The binder, a nanobody, covers a helical surface of the flagellar protein FliJ from Photobacterium. Leucines, valines and an alanine form a greasy patch there, bordered by charged and polar side chains.

Target sequence: MSAEDSFLIKELKNKIRSLETYKDIKQTNLDNKAVILSESRKMLDAEVKNLDNLKQYYQELTLEKTTENTFLFHQIKNSLITSAHDNIVKSQLKLAALNLCFTDALSAWRQAFSEFKAIESVIESKTSEINFLEDKKEAAENDEIGQILFGLRKYDQPGNSV

Starting nanobody: EVQLAESGGGLVEPGGSLRLSCAASGRTSSIDFMGWGRQAPGKQRELVATINILGDKLYVDSVKGRFTISRDNAKNTVYLQMNSLKPEDTAVYYCNAFIVYGGGSYYSSWGQGTQVTVSS

A model of the two together, with the target as the first chain:
Amino acid sequence: MSAEDSFLIKELKNKIRSLETYKDIKQTNLDNKAVILSESRKMLDAEVKNLDNLKQYYQELTLEKTTENTFLFHQIKNSLITSAHDNIVKSQLKLAALNLCFTDALSAWRQAFSEFKAIESVIESKTSEINFLEDKKEAAENDEIGQILFGLRKYDQPGNSV
Amino acid sequence: EVQLAESGGGLVEPGGSLRLSCAASGRTSSIDFMGWGRQAPGKQRELVATINILGDKLYVDSVKGRFTISRDNAKNTVYLQMNSLKPEDTAVYYCNAFIVYGGGSYYSSWGQGTQVTVSS
Repeated sequence: MSAEDSFLIKELKNKIRSLETYKDIKQTNLDNKAVILSESRKMLDAEVKNLDNLKQYYQELTLEKTTENTFLFHQIKNSLITSAHDNIVKSQLKLAALNLCFTDALSAWRQAFSEFKAIESVIESKTSEINFLEDKKEAAENDEIGQILFGLRKYDQPGNSV
Repeated sequence: EVQLAESGGGLVEPGGSLRLSCAASGRTSSIDFMGWGRQAPGKQRELVATINILGDKLYVDSVKGRFTISRDNAKNTVYLQMNSLKPEDTAVYYCNAFIVYGGGSYYSSWGQGTQVTVSS
């Protein structure tokens, strides 16, 4: 009985040691995905600011009033408006690509996180099993010690020893 | 804040056509652009087409001349007409909506995807 529980505890501890190595591999993968996610977020945030600035500039150009009525003035203003519009379109295309990269990085991170937590959960479960078996073994040892002490008490009584 | 519902995927022979739809609901009045991405098995998702609120359209080179993106502003729905389909177009197609708020804030939403399979 005690030998069987000790063997099971040893086997569980060996499995945990192996799982800890696998957990370290998953931790490294999770860290790598976190770096990629962080960099993709930074690029996305920067381009959002750029588009916001471009939209503000375009609004200023299109809402600006003037009494100037020369052909050259209107040609220059229309050229600036056209250029600002083109830059907005380019920024929106870049932002669409960056958003896709961020979405993929987030999905990869979530998958890596889920895999790490799954291994962590298995290790915790096997640790609890070990604790249960160790408690069972300790209880059996205490019960045996109590039986020995009870027997010694019989020998301590005067007149029982014959 | 924005919900997207794709439809129109399916199985089609090479050279055939499909029309994808993406209906947007919720806070749709602020959408800066909508578009389509696609993801083939074992590959990264790629941009296919985008359309902004002013009607400007952009396509990835591999679909130019074959795919047309359009928008019905009254229905808040974006369409992707796919003609002359090739086996290389086989992928899950995802609809996207993107909003840039003032102050550097943004919101992005992707649909659940619709499968397009081009096979003989």

Residues are numbered sequentially along each chain, without an antibody numbering scheme. Every structure and every effect on binding described here is a computer prediction, and none has been measured. Each round mutates the current lead, which at first is the starting nanobody.

## Round 1: F98P

What does F98P do in the nanobody's CDR3 loop? It brings a large predicted loss. The phenylalanine lies against target L44, V48, L95 and N99, and with proline no reliable complex is modelled. Proline probably cannot fill that mostly hydrophobic space, and it may also distort the backbone.

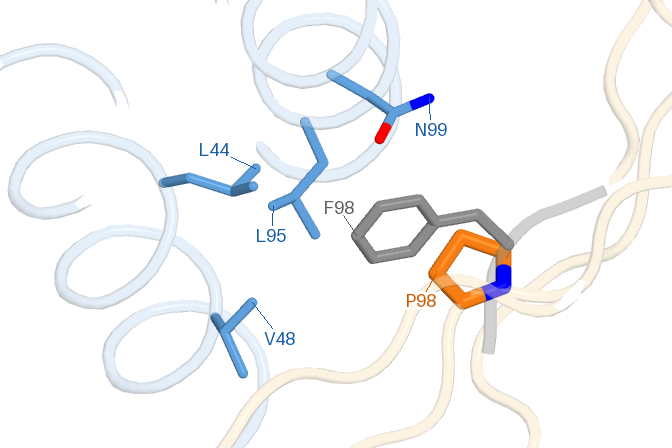
F98P near target L44, V48, L95 and N99, with the old side chain gray, the new one orange and target residues blue. In every panel, a dashed line is a polar contact in that particular model; the discussion ignores those that don't recur across predictions.

## Round 2: F33P

How does F33P fare in CDR1? It scores far below the current lead. The original ring covers target Q92, L95 and A96, while the variant has no dependable pose. Either the missing ring or proline's backbone constraint could be responsible.

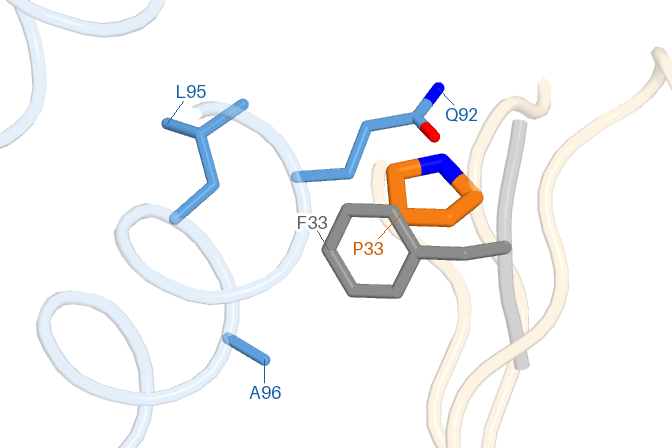
F33P beside target Q92, L95 and A96.

## Round 3: F33M and Y106L

What happens with F33M in CDR1 and Y106L in CDR3? The variant is expected to be a much weaker binder, and its placement is uncertain. Besides removing the F33 ring, it gives up a tyrosine that hydrogen bonds to target R41 and D45 and rests against L44 and V48. Leucine is hydrophobic but cannot make those side-chain bonds. The two mutations' effects cannot be separated.

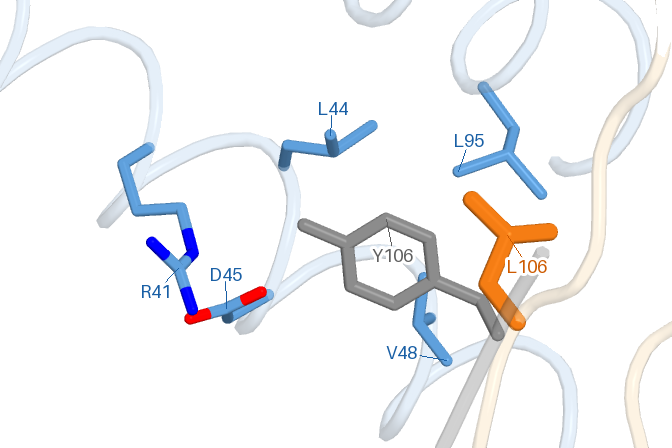
Y106L with target R41, L44, D45, V48 and L95.

## Round 4: F98M and V100Y

How do F98M and V100Y work together in CDR3? They give a predicted loss. Methionine keeps target L95 and N99 but no longer reaches L44 or V48. Tyrosine trades valine's contacts with target V48, L51 and K55 for a hydrogen bond to D52.

Nearby, binder G103 loses its bond to target D52, and binder Y106 shifts from R41 and L44 toward L51 and L95. The loop's new contacts apparently do not repay the old ones, though neither mutation can be blamed alone.

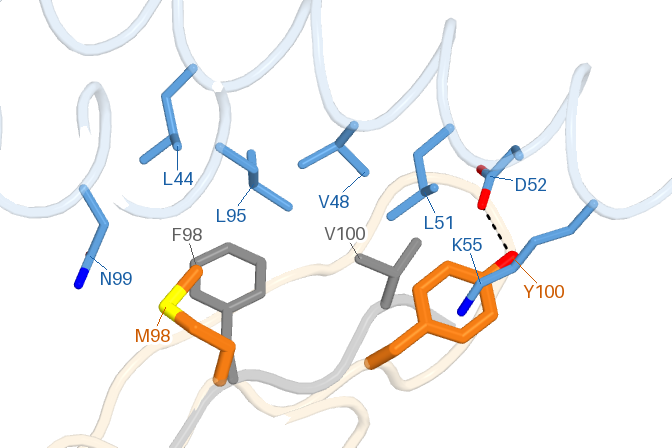
F98M and V100Y among target L44, V48, L51, D52, K55, L95 and N99.

## Round 5: L58F

What comes of L58F in CDR2? The variant is expected to be a stronger binder and becomes the current lead. Leucine touches target V89 and L93, whereas phenylalanine touches only L93. A broad, flat ring may fit that hydrophobic side chain better, but the contacts alone do not explain the gain.

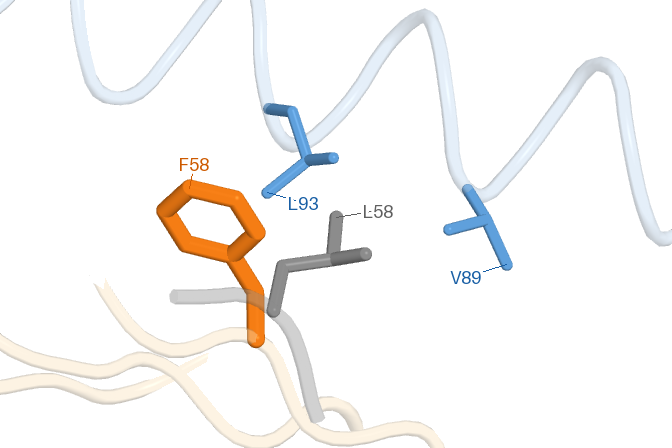
L58F next to target V89 and L93.

## Round 6: Y101R and S108G

Do Y101R and S108G in CDR3 change the prediction? It stays about level, so neither is kept. The tyrosine only grazes target D52, and arginine finds no lasting partner. Glycine gives up serine's hydrogen bond to target N99.

Binder V100 also loses its packing against the target, while binder D32 gains a bond to Q92 and binder Y106 engages D45 further. The S108 bond may be dispensable, or these changes may cancel.

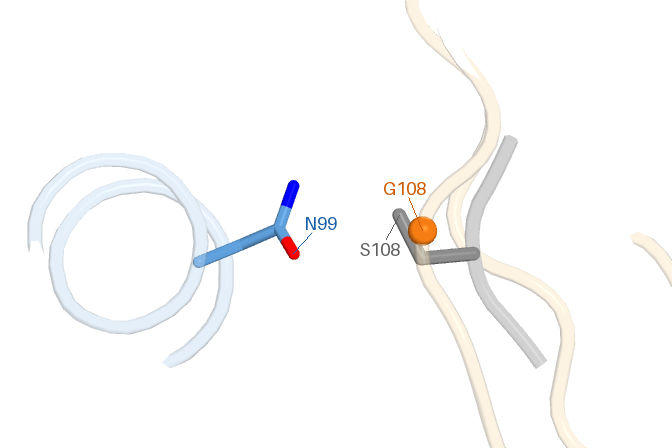
S108G beside target N99.

## Round 7: N52Y and Y106M

Where do N52Y in CDR2 and Y106M in CDR3 leave the design? It scores far below the current lead, with no trustworthy pose. Binder N52 normally hydrogen bonds to target Q92, where a bulky tyrosine may not fit. Methionine lacks the hydroxyl that lets binder Y106 bond to target R41 and D45. Either change could account for the drop.

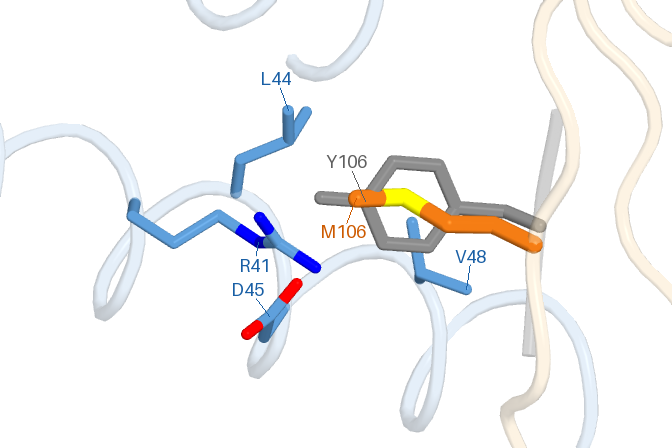
Y106M with target R41, L44, D45 and V48.

## Round 8: G102R and Y106K

What follows from G102R and Y106K in CDR3? The pair is expected to make a weaker binder. Arginine, like the glycine before it, only brushes target D52. Lysine holds none of tyrosine's contacts with target R41, L44, D45 and V48. Losing those is the likelier cause, although G102R may contribute.

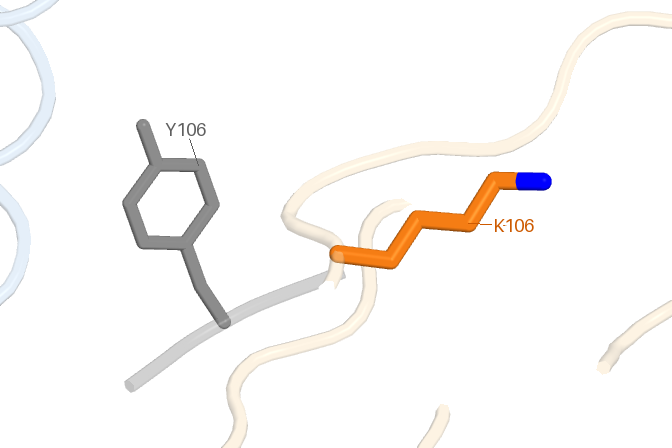
Y106K, with the old binder laid onto the new pose and no target residue close enough to draw.

## Round 9: D32G

What is the effect of D32G in CDR1? The predicted loss is large. Aspartate forms a salt bridge with target K55, and glycine has no side chain to offer. The variant cannot be placed with confidence, which suggests that this charge pair helps position the nanobody.

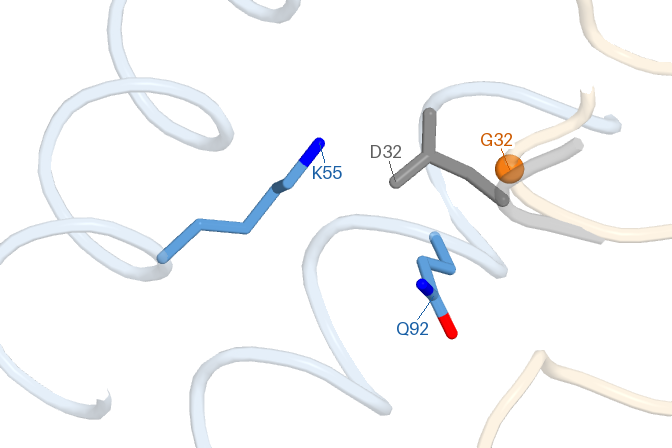
D32G near target K55 and Q92, with the variant laid onto the earlier design's pose.

## Round 10: G103D

How does CDR3 respond to G103D? The variant is expected to be a far weaker binder, and no clear pose emerges. The glycine backbone hydrogen bonds to target D52. Aspartate would put a second negative charge nearby, and any side chain might disturb a loop shape that glycine permits.

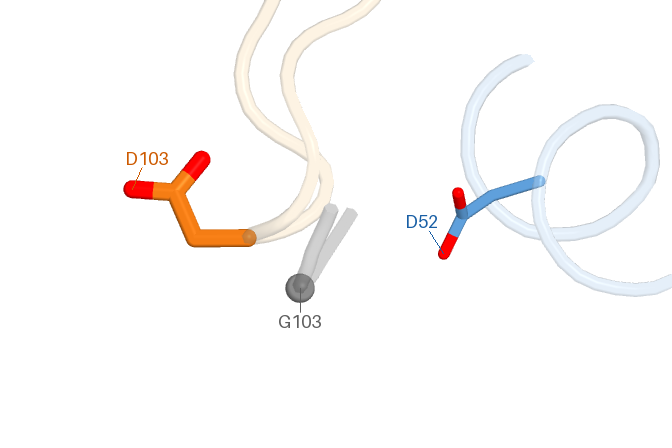
G103D beside target D52.

## Round 11: D56G and G102S

What about D56G in CDR2 with G102S in CDR3? Together they score below the current lead. Glycine loses aspartate's hydrogen bond to target H85 and keeps only a faint contact with V89. Serine stays marginal to target D52, yet binder Y106 loses its bonds to R41 and D45. Both ends of the interface give up bonds, so either mutation may matter.

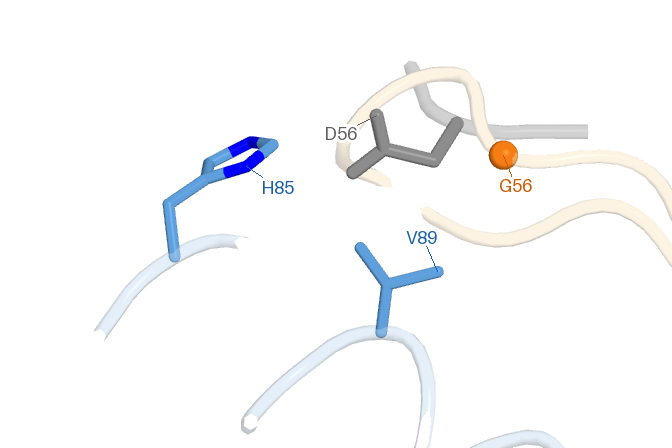
D56G near target H85 and V89.

## Round 12: N96R

What does N96R do at the base of CDR3? It produces a large predicted loss and leaves the pose unresolved. The asparagine makes only light contact with target N99, so lost contacts explain little. A long, charged arginine may be hard to accommodate near target L95, A96 and L100.

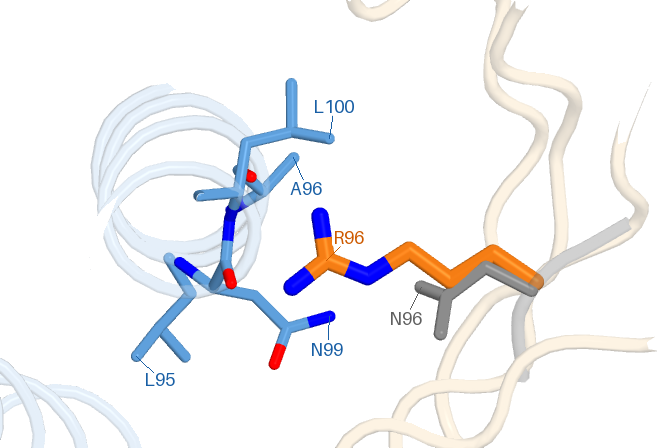
N96R near target L95, A96, N99 and L100, with the variant laid onto the earlier design's pose.

## Round 13: D32Q

How does D32Q compare in CDR1? It scores far below the current lead. Glutamine hydrogen bonds to target K55 and Q92 and touches L51, but it cannot form the salt bridge. Other contacts rearrange too: binder F33 leaves target Q92, and binder D56 loses its bond to H85. Taken with D32G, this suggests that the negative charge matters more than hydrogen bonding alone.

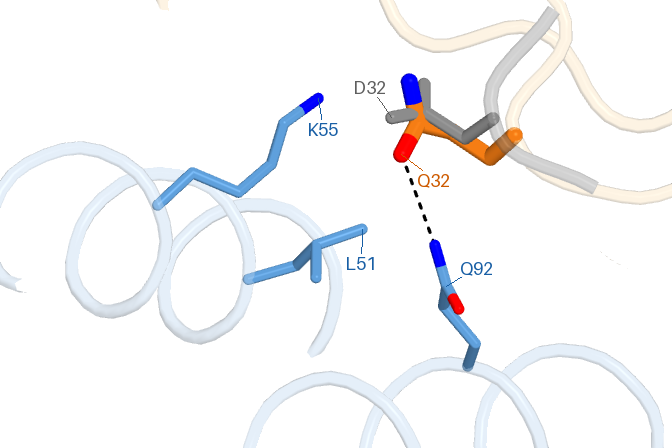
D32Q with target L51, K55 and Q92.

## Round 14: F98Q and G103K

What results from F98Q and G103K in CDR3? A much weaker binder is expected, with no convincing pose. Polar glutamine replaces the ring that meets target L44, V48 and L95. Lysine could in principle pair with target D52, but it displaces the glycine whose backbone bonds there. The pairing hides each mutation's share of the loss.

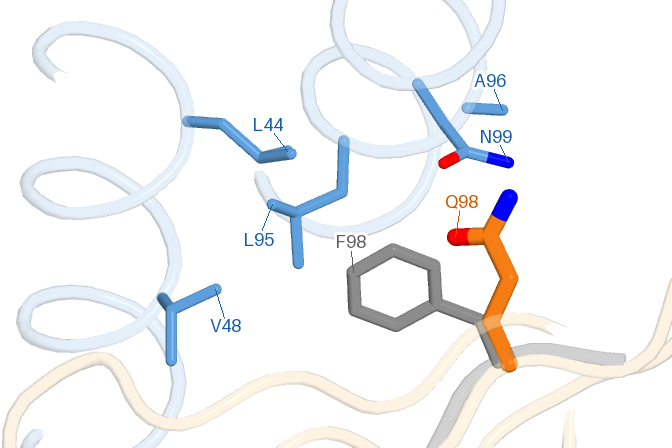
F98Q near target L44, V48, L95, A96 and N99, with the variant laid onto the earlier design's pose.

## Round 15: I99L and Y107T

How do I99L and Y107T in CDR3 fare? They give a predicted gain, and both join L58F in the current lead. Neither position contacts the target consistently, before or after.

Elsewhere, binder D32 gains a hydrogen bond to target Q92, binder N96 gains one to target N99, and binder Y106 settles against D45, while binder V100 loses its packing. The mutations may act indirectly through loop shape. Round 6 shows several of the same shifts without a gain, however, so the cause is uncertain and neither mutation earns sole credit.

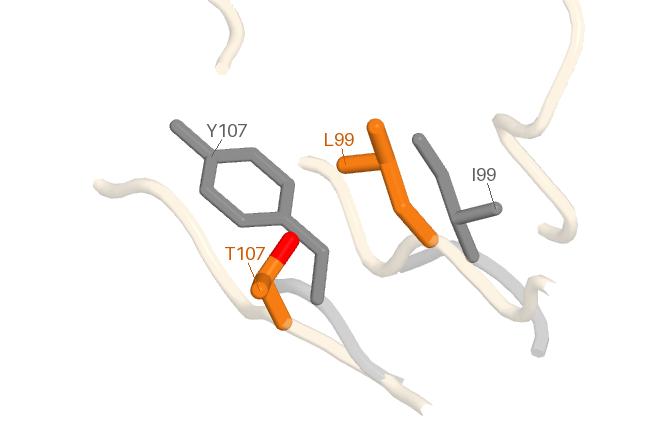
I99L and Y107T, with no target residue close enough to draw.

## Round 16: S105V

What does S105V do in CDR3? The predicted binding is essentially unchanged, and the mutation is not kept. Serine only skims target V48, and valine makes no sustained contact, so its extra hydrophobic surface seems to go unused.

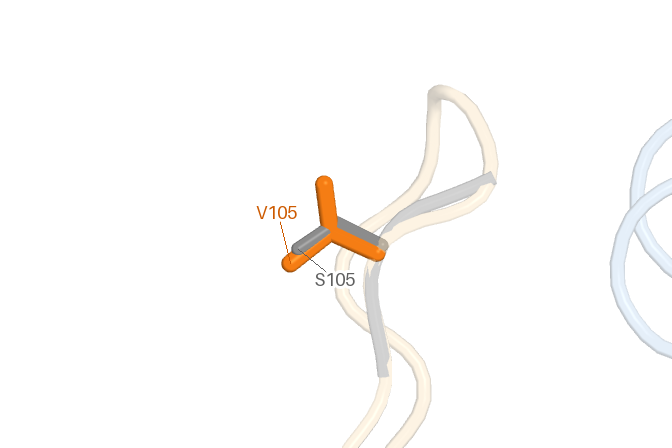
S105V, with no target residue close enough to draw.

## What the predictions favor

The best design carries L58F, I99L and Y107T. It scores far above the starting nanobody, and its modelled interface is moderately confident.

Final nanobody: EVQLAESGGGLVEPGGSLRLSCAASGRTSSIDFMGWGRQAPGKQRELVATINILGDKFYVDSVKGRFTISRDNAKNTVYLQMNSLKPEDTAVYYCNAFLVYGGGSYTSSWGQGTQVTVSS

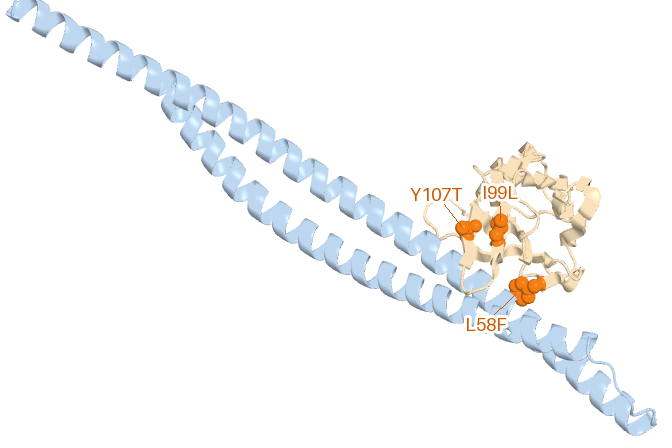
The whole final complex, with the target pale blue, the binder pale orange and side chains that differ from the start as orange spheres.

On the greasy patch, the predictions favor aromatic binder side chains: F98 over target L44, V48 and L95, F33 over L95 and A96, and F58 against L93. Framework R45, L47 and W110 extend the cover across target A96, L100 and T103, though they go untested.

Around the border, they favor matched polar partners. Binder D32 supplies a negative charge for target K55, and G103 presents its backbone to target D52. Binder Y106 combines a ring for target L44 and V48 with hydrogen bonds to R41 and D45, while binder N52 and D56 bond to target Q92 and H85. Support for these last three comes only from paired mutations.

The changes to avoid are proline at binder 33 or 98, loss of the charge at 32, aspartate at 103 and arginine at 96. Binder positions 101, 105 and 108 appear more tolerant. CDR3 residues that do not touch the target, such as 99 and 107, are also worth varying, since they may shape the loop that does.